# Editing a nanobody against a thiamine-binding domain protein

The surface this nanobody covers is a patch where a helix runs through a short loop into a strand, with a second strand alongside. It belongs to a thiamine-binding protein domain-containing protein from Thermoleophilia. Every structure and every effect on binding described here comes from a computer model, with nothing measured at the bench.

The target sequence: MATADLTVIGLGRPDPSAGAYIAAIQRRLAEQDKVGYRMHAMGTSLEGSTADILALVGELHAVPFAEGLPRVYTVLKLDERRDRPEQTLDDKVASVERHLAEGASEGGAGE

The starting nanobody, 112 residues long: EVQLVESGGGLVQAGGSLRLSCVASGITLSDYGLAWYRQPPGNERDWVATIQDDTTIYADSVKGRFTVSRDNAKNTLYLQMNSLEPEDTATYYCWDGGRRIWGQGTLVTVSS

Folding the sequences together gives this model.
Amino acid sequence: MATADLTVIGLGRPDPSAGAYIAAIQRRLAEQDKVGYRMHAMGTSLEGSTADILALVGELHAVPFAEGLPRVYTVLKLDERRDRPEQTLDDKVASVERHLAEGASEGGAGE
Amino acid sequence: EVQLVESGGGLVQAGGSLRLSCVASGITLSDYGLAWYRQPPGNERDWVATIQDDTTIYADSVKGRFTVSRDNAKNTLYLQMNSLEPEDTATYYCWDGGRRIWGQGTLVTVSS
């Protein structure tokens, strides 16, 4: 399981508007179903496997080039955890909900 | 039990309207991108629309005809489909990006 924060910046044009390639990035994020994402003012939060995140980042990095920009600067902060290799955000949330329900019915086995 | 359940599909004539619902149970719909996809018979699954907070985006083929929305009080994601065309015939699925889970799908058939 990994989480990341991504910023993709297109450079090398006098155009003051970043809207075209940012909209294309939003569209590419929306079109895929392997990586969870949340866009915010300073970038995009990602969650998924390291392999899926890195593949998606490669695609998103290319988007400003496809929109005609000559240079792209991309920053990725990637945090990967392997001591719980099959645990996901959904698994963590579901596990907590089950634990709370079981504790209420069984009175909690441990301290 | 964590799941997404779609409903509201059915048979409708071209030009008609349908409203699909996706209800989450066992969890709250995430703050991540929530999306609708569709799979036409014998074809690959295609993206339809996404909502995150108040921002919505649509596939070109449905823009202006479909509206995605959410109601947090009802833990439900909606898809309003207007001016339906036979090419909209598909099984429609909801997807929660924070959970990376799919619903079971609801069939929409648009007849000419």

Numbering is sequential along each chain, with no antibody scheme applied. On the target, the helix supplies Gln26, Arg27, Ala30 and Glu31, the loop runs from Gln32 to Val35, and the strands contribute Gly36 to Met39 and Ser45 to Gly48. Met1 and Leu100 complete the site.

Each variant is compared with the working design, meaning the best one so far. At first that is the starting nanobody, which the model cannot place on the target with confidence.

Variant 1. Asp53→Asn swaps a carboxylate in the nanobody's CDR2 for a neutral amide of similar shape. Without a dependable starting pose, the aspartate has no assigned partners. The variant is expected to be a weaker binder and is set aside. Its placement is also uncertain, so no particular contact explains the loss.

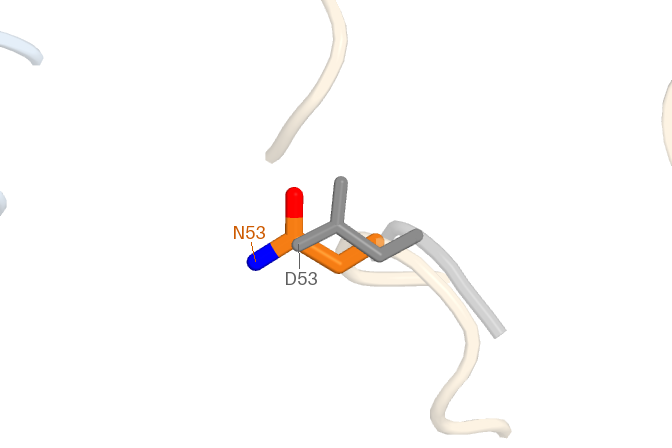
Asp53→Asn, with the old binder overlaid on the new pose and no target residue near enough to draw; in these close-ups the old side chain is gray, the new one orange and target residues blue. Throughout, dashed lines are the polar contacts of just the one model drawn; the discussion ignores those that don't recur across predictions.

Variant 2. Gly97→Leu puts a branched hydrophobic group into CDR3, at a glycine whose neighbors on the target are unknown. The calculation disfavors it, and the pose stays unresolved. Leucine needs more room and allows fewer backbone shapes than glycine, and either could be the problem.

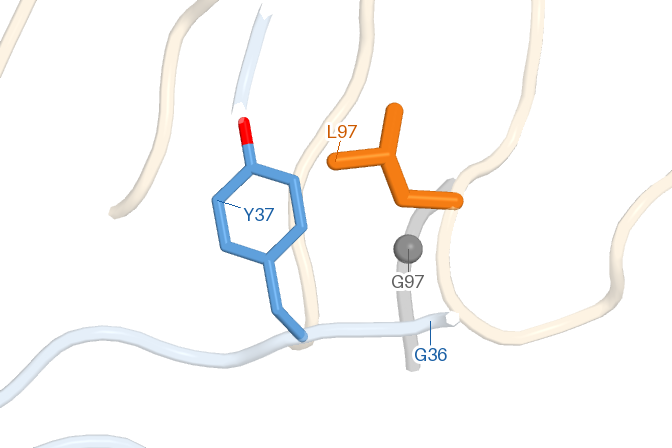
Gly97→Leu, shown with target Gly36 and Tyr37.

Variant 3. Trp95→Gln trades a large aromatic residue in CDR3, with no established contacts, for a flexible polar one. A weaker binder is expected. No reliable pose emerges to show whether the ring matters for meeting the target or for supporting the nanobody's own loop.

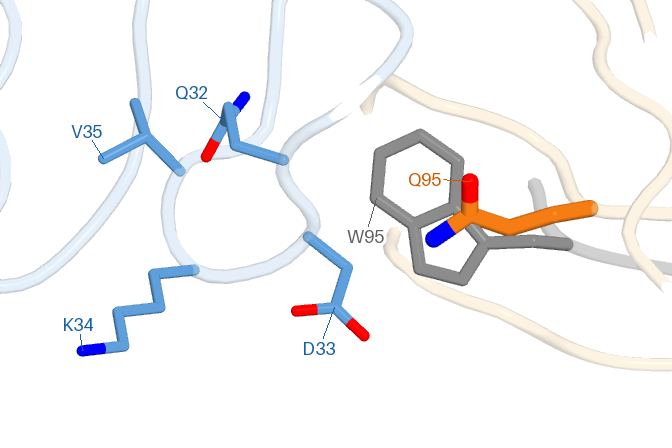
Trp95→Gln beside the target loop residues Gln32, Asp33, Lys34 and Val35.

Variant 4. Gln52→Leu removes an amide from CDR2, where the glutamine's partners are undetermined. This edit is disfavored by the calculation. Leucine cannot make side-chain hydrogen bonds, which may count against it, but the modelled complex is too uncertain to tell.

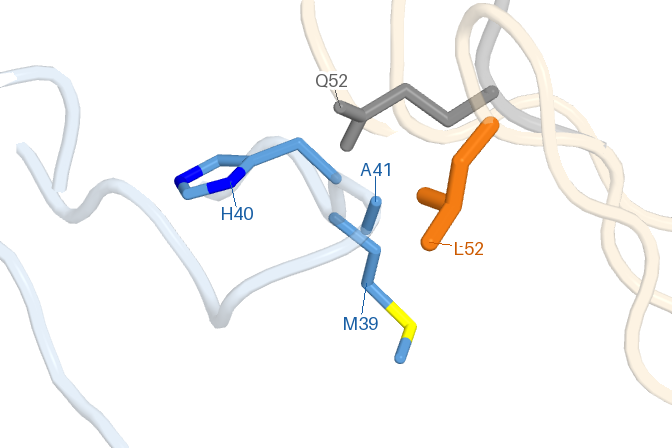
Gln52→Leu near target Met39, His40 and Ala41, with the old binder overlaid on the new pose.

Variant 5. Trp95→Ile replaces the same unplaced CDR3 tryptophan with a smaller hydrophobic residue. The result is expected to be a weaker binder, again without a settled position on the target. Since both a polar and a nonpolar substitute lose ground, the size or flat shape of the ring may be what counts.

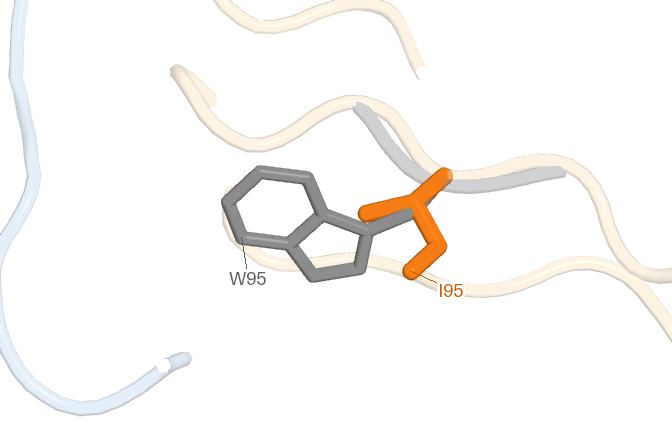
Trp95→Ile, with the old binder overlaid on the new pose and no target residue within drawing range.

Variant 6. Gln52→Tyr offers an aromatic ring and a hydroxyl in place of the CDR2 glutamine, whose contacts remain unknown. The calculation disfavors the swap and finds no convincing pose. Being able to hydrogen bond is apparently not enough here, so the reach and shape of the side chain may matter too.

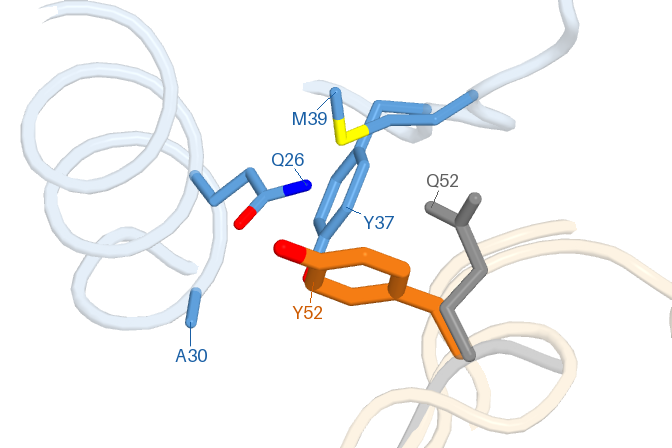
Gln52→Tyr with target Gln26, Ala30, Tyr37 and Met39, the old binder overlaid on the new pose.

Variant 7. Asp53→Ile makes this CDR2 position hydrophobic, removing an acid that has no assigned partner. Predicted binding is essentially unchanged, and the working design stays as it is. The pose is still unclear. Isoleucine also drops the negative charge, so charge alone cannot readily explain the result with asparagine.

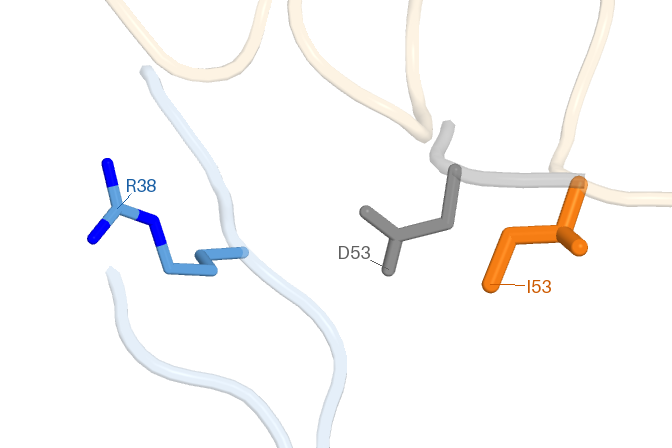
Asp53→Ile next to target Arg38.

Variant 8. Thr50→Val exchanges a hydroxyl for a methyl group in CDR2 while keeping nearly the same shape. What the threonine touches cannot yet be said. This variant is expected to bind more weakly, and with neither version reliably docked, the contacts offer no explanation.

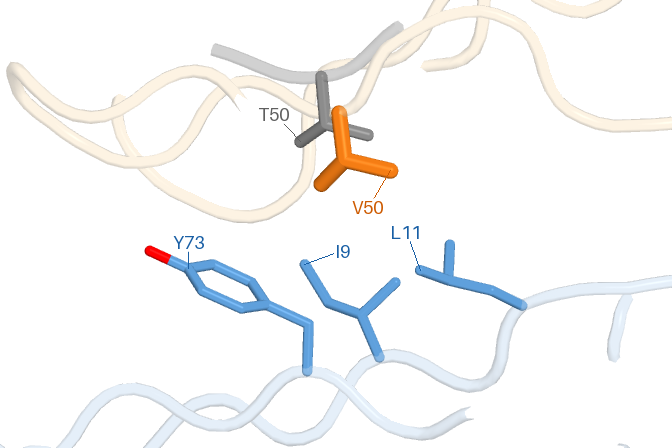
Thr50→Val with target Ile9, Leu11 and Tyr73, the old binder overlaid on the new pose.

Variant 9. Arg100→Lys keeps a positive charge in CDR3 but gives up the broad guanidinium group, whose partners are unknown. The calculation favors the working design over this variant. Lysine has fewer ways to hydrogen bond, although the uncertain pose leaves that a guess.

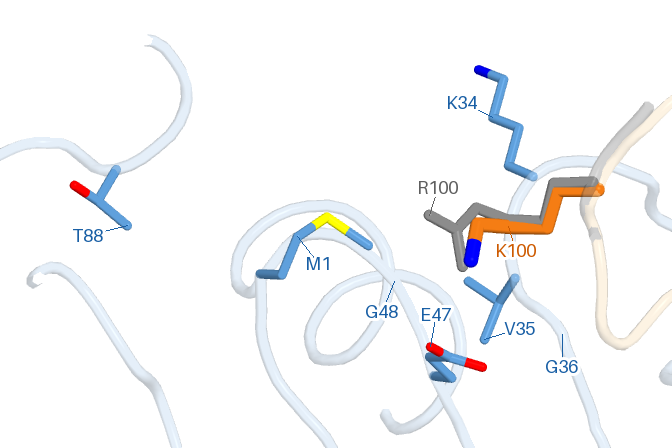
Arg100→Lys amid target Met1, Lys34, Val35, Gly36, Glu47, Gly48 and Thr88.

Variant 10. Asp53→Arg reverses the charge and lengthens the side chain at a CDR2 position that still lacks defined contacts. It is expected to make a weaker binder. The model again cannot place the nanobody securely, so the cause is unresolved, and the starting sequence remains the working design.

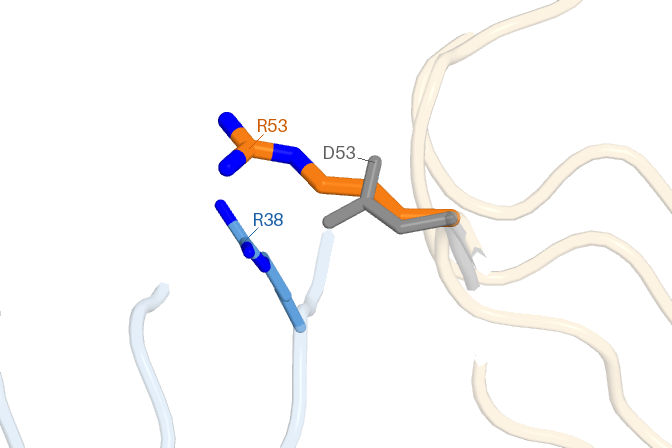
Asp53→Arg near target Arg38, with the old binder overlaid on the new pose.

Variant 11. Tyr32→Trp enlarges an aromatic residue in CDR1, where the tyrosine has no dependable contacts. The variant is expected to be a stronger binder and becomes the working design. It also has a confident pose, in which the tryptophan lies against target Gly36, Tyr37 and Arg38 on one strand and Ser45, Leu46 and Glu47 on the other. Glycine leaves an open spot on a strand's surface, and the broader ring probably covers that spot while spanning both strands.

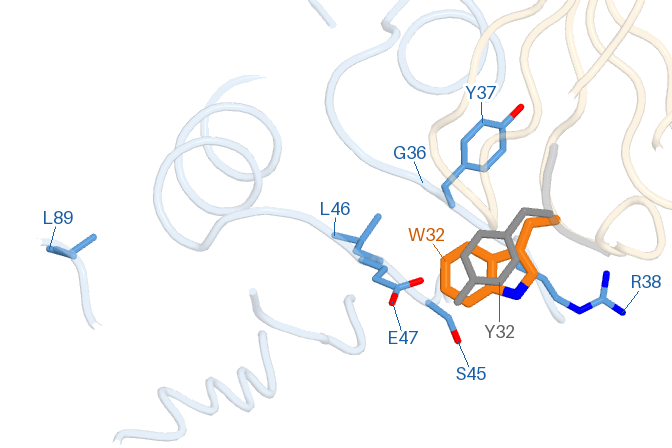
Tyr32→Trp with target Gly36, Tyr37, Arg38, Ser45, Leu46, Glu47 and Leu89.

Variant 12. Thr50→Val is now made in the design carrying Trp32. Here the threonine rests against target Ala30 and hydrogen bonds to its backbone. The calculation strongly disfavors the edit, and the confident pose is lost. Valine probably gives up the hydrogen bond without reaching far enough to gain anything in return.

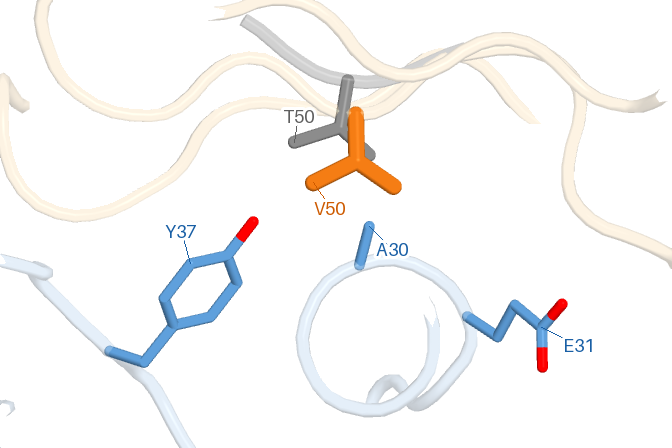
Thr50→Val with target Ala30, Glu31 and Tyr37, the variant overlaid on the earlier design's pose.

Variant 13. Thr50→Met replaces that same threonine, and its hydrogen bond to target Ala30, with a long, flexible nonpolar side chain. This variant is expected to be a much stronger binder and takes over as the working design. Methionine still touches Ala30 and extends to target Tyr37 and Met39, while the nanobody's Trp95 gains contact with target Tyr37. The hydrogen bond is therefore dispensable in the model. Filling the hydrophobic space between helix and strand likely more than repays it, which the shorter valine could not do.

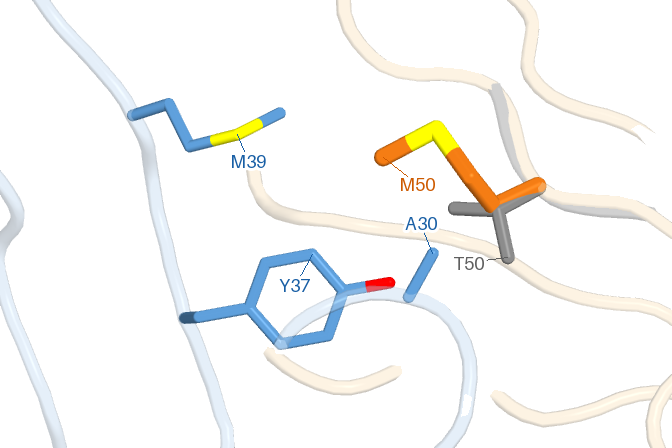
Thr50→Met with target Ala30, Tyr37 and Met39, the old binder overlaid on the new pose.

Variant 14. Gly97→Ser adds a small polar side chain to a CDR3 residue that only grazes target Gly36. The calculation favors it, and it joins Trp32 and Met50 in the working design. Serine sits against target Gly36 and Tyr37 and hydrogen bonds to the latter's backbone. Elsewhere, the nanobody's own Tyr37 gains a hydrogen bond to the backbone of target Glu31, and its Trp95 loses touch with Gly36. A short hydroxyl-bearing side chain seems well suited to reaching the strand's backbone without crowding it.

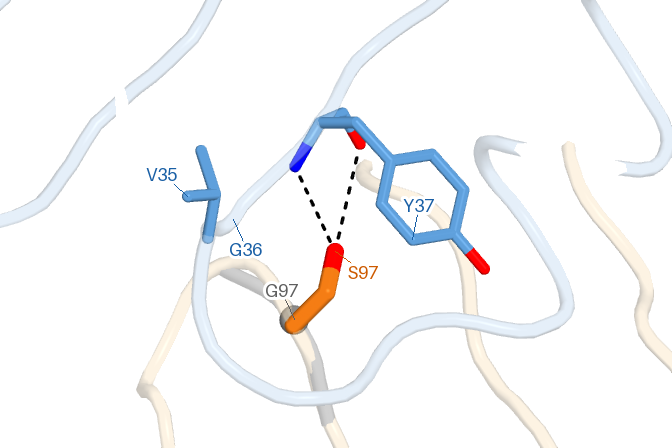
Gly97→Ser with target Val35, Gly36 and Tyr37, the old binder overlaid on the new pose.

Variant 15. Gln52→Arg introduces a positive charge where the CDR2 glutamine lies against target Arg38 and Met39 and hydrogen bonds to the Met39 backbone. A far weaker binder is expected, and the model can no longer place it confidently. Repulsion from target Arg38 may contribute. Neutral leucine and tyrosine also fared worse in the starting design, however, so the broader lesson is probably that glutamine's amide has the right reach for that backbone.

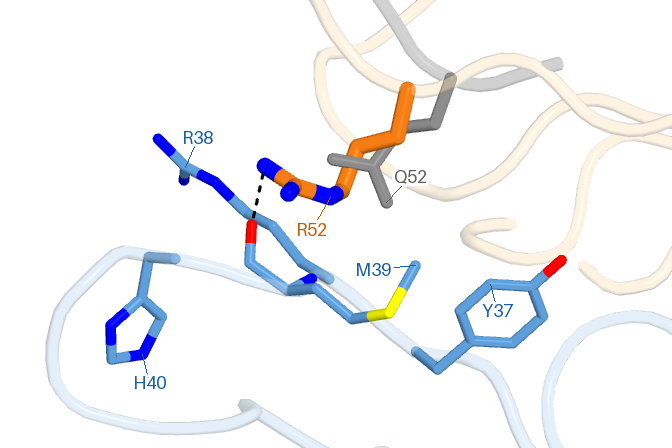
Gln52→Arg with target Tyr37, Arg38, Met39 and His40.

Variant 16. Gly33→Ala adds a methyl group to a CDR1 residue whose backbone hydrogen bonds with the backbone of target Tyr37. The calculation has no real preference, so glycine stays. Alanine keeps that bond and adds packing against the same tyrosine. Meanwhile, the nanobody's Trp95 loses contact with target Tyr37, and the nanobody's Tyr37 loses its bond to target Glu31. The gain and the losses plausibly cancel.

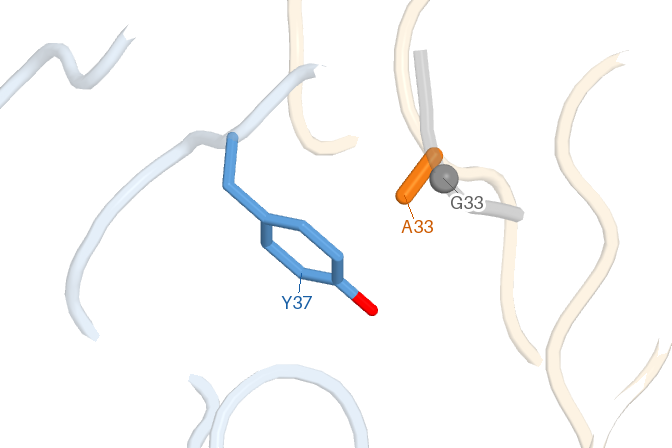
Gly33→Ala beside target Tyr37.

Variant 17. Ser97→Tyr moves the hydroxyl to the end of a large ring, replacing the serine that contacts target Gly36 and Tyr37 and bonds to the Tyr37 backbone. The edit is heavily disfavored by the calculation, and no trustworthy pose remains. Together with the earlier leucine result, this suggests a tight space with room for only a small side chain.

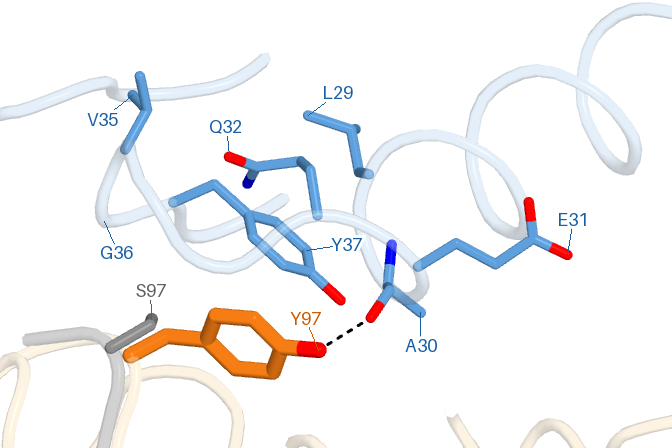
Ser97→Tyr with target Leu29, Ala30, Glu31, Gln32, Val35, Gly36 and Tyr37.

Variant 18. Tyr58→Gly removes a CDR2 ring that makes only glancing contact with target Arg27. The variant is expected to bind about as well as the working design and is not carried forward. The glycine's backbone hydrogen bonds to Arg27. The ring probably adds little at this edge of the interface, or the new bond makes up for it.

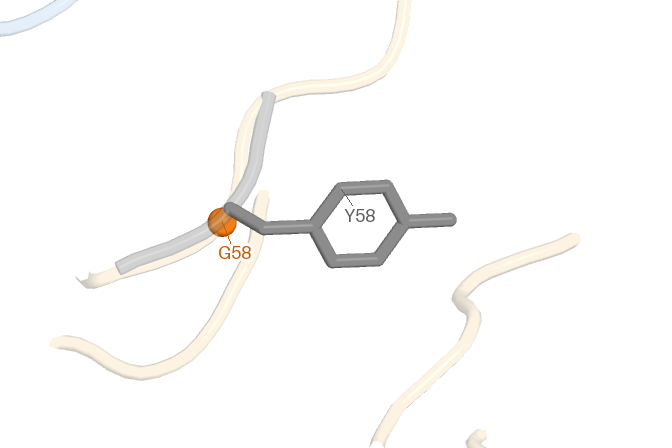
Tyr58→Gly, with no target residue close enough to draw.

The best design overall is variant 14, which carries Tyr32→Trp, Thr50→Met and Gly97→Ser. It has a confidently modelled interface and is expected to be a much stronger binder than the starting nanobody.

Its sequence: EVQLVESGGGLVQAGGSLRLSCVASGITLSDWGLAWYRQPPGNERDWVAMIQDDTTIYADSVKGRFTVSRDNAKNTLYLQMNSLEPEDTATYYCWDSGRRIWGQGTLVTVSS

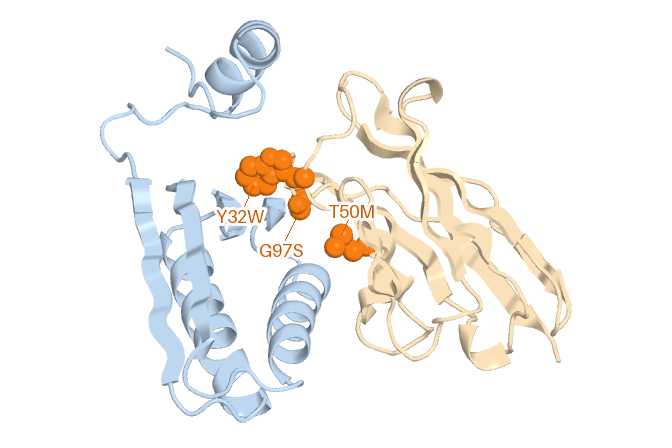
The whole final complex, with the target in pale blue, the binder in pale orange and the side chains that differ from the start as orange spheres.

The predictions favor a binder built around the target strand from Gly36 to Met39. On the nanobody, that means a broad aromatic ring at position 32 to span both strands, a long hydrophobic side chain at 50 to join target Ala30, Tyr37 and Met39, and a small hydrogen-bonding residue at 97. The strand's backbone is a recurring partner, met by the nanobody's Gly33, Gln52 and Ser97.

Other nanobody residues surround this core in the final model. Framework Tyr37 and Trp47 hydrogen bond to the target's backbone around the end of the helix, Trp95 lies against target Asp33 and Tyr37, and Trp102 also meets Asp33. Asp53 and Asp60 form salt bridges with target Arg38 and Arg27, respectively. Most of these residues go untested, and the need for an acid at 53 is uncertain, since isoleucine makes no difference there in the starting design.

The calculations argue against bulk at nanobody position 97, valine at 50, and arginine, leucine or tyrosine in place of Gln52. With less structural support, they also favor keeping Trp95 and Arg100 and avoiding asparagine or arginine at 53. Alanine at 33 and glycine at 58 are tolerated but bring no predicted gain.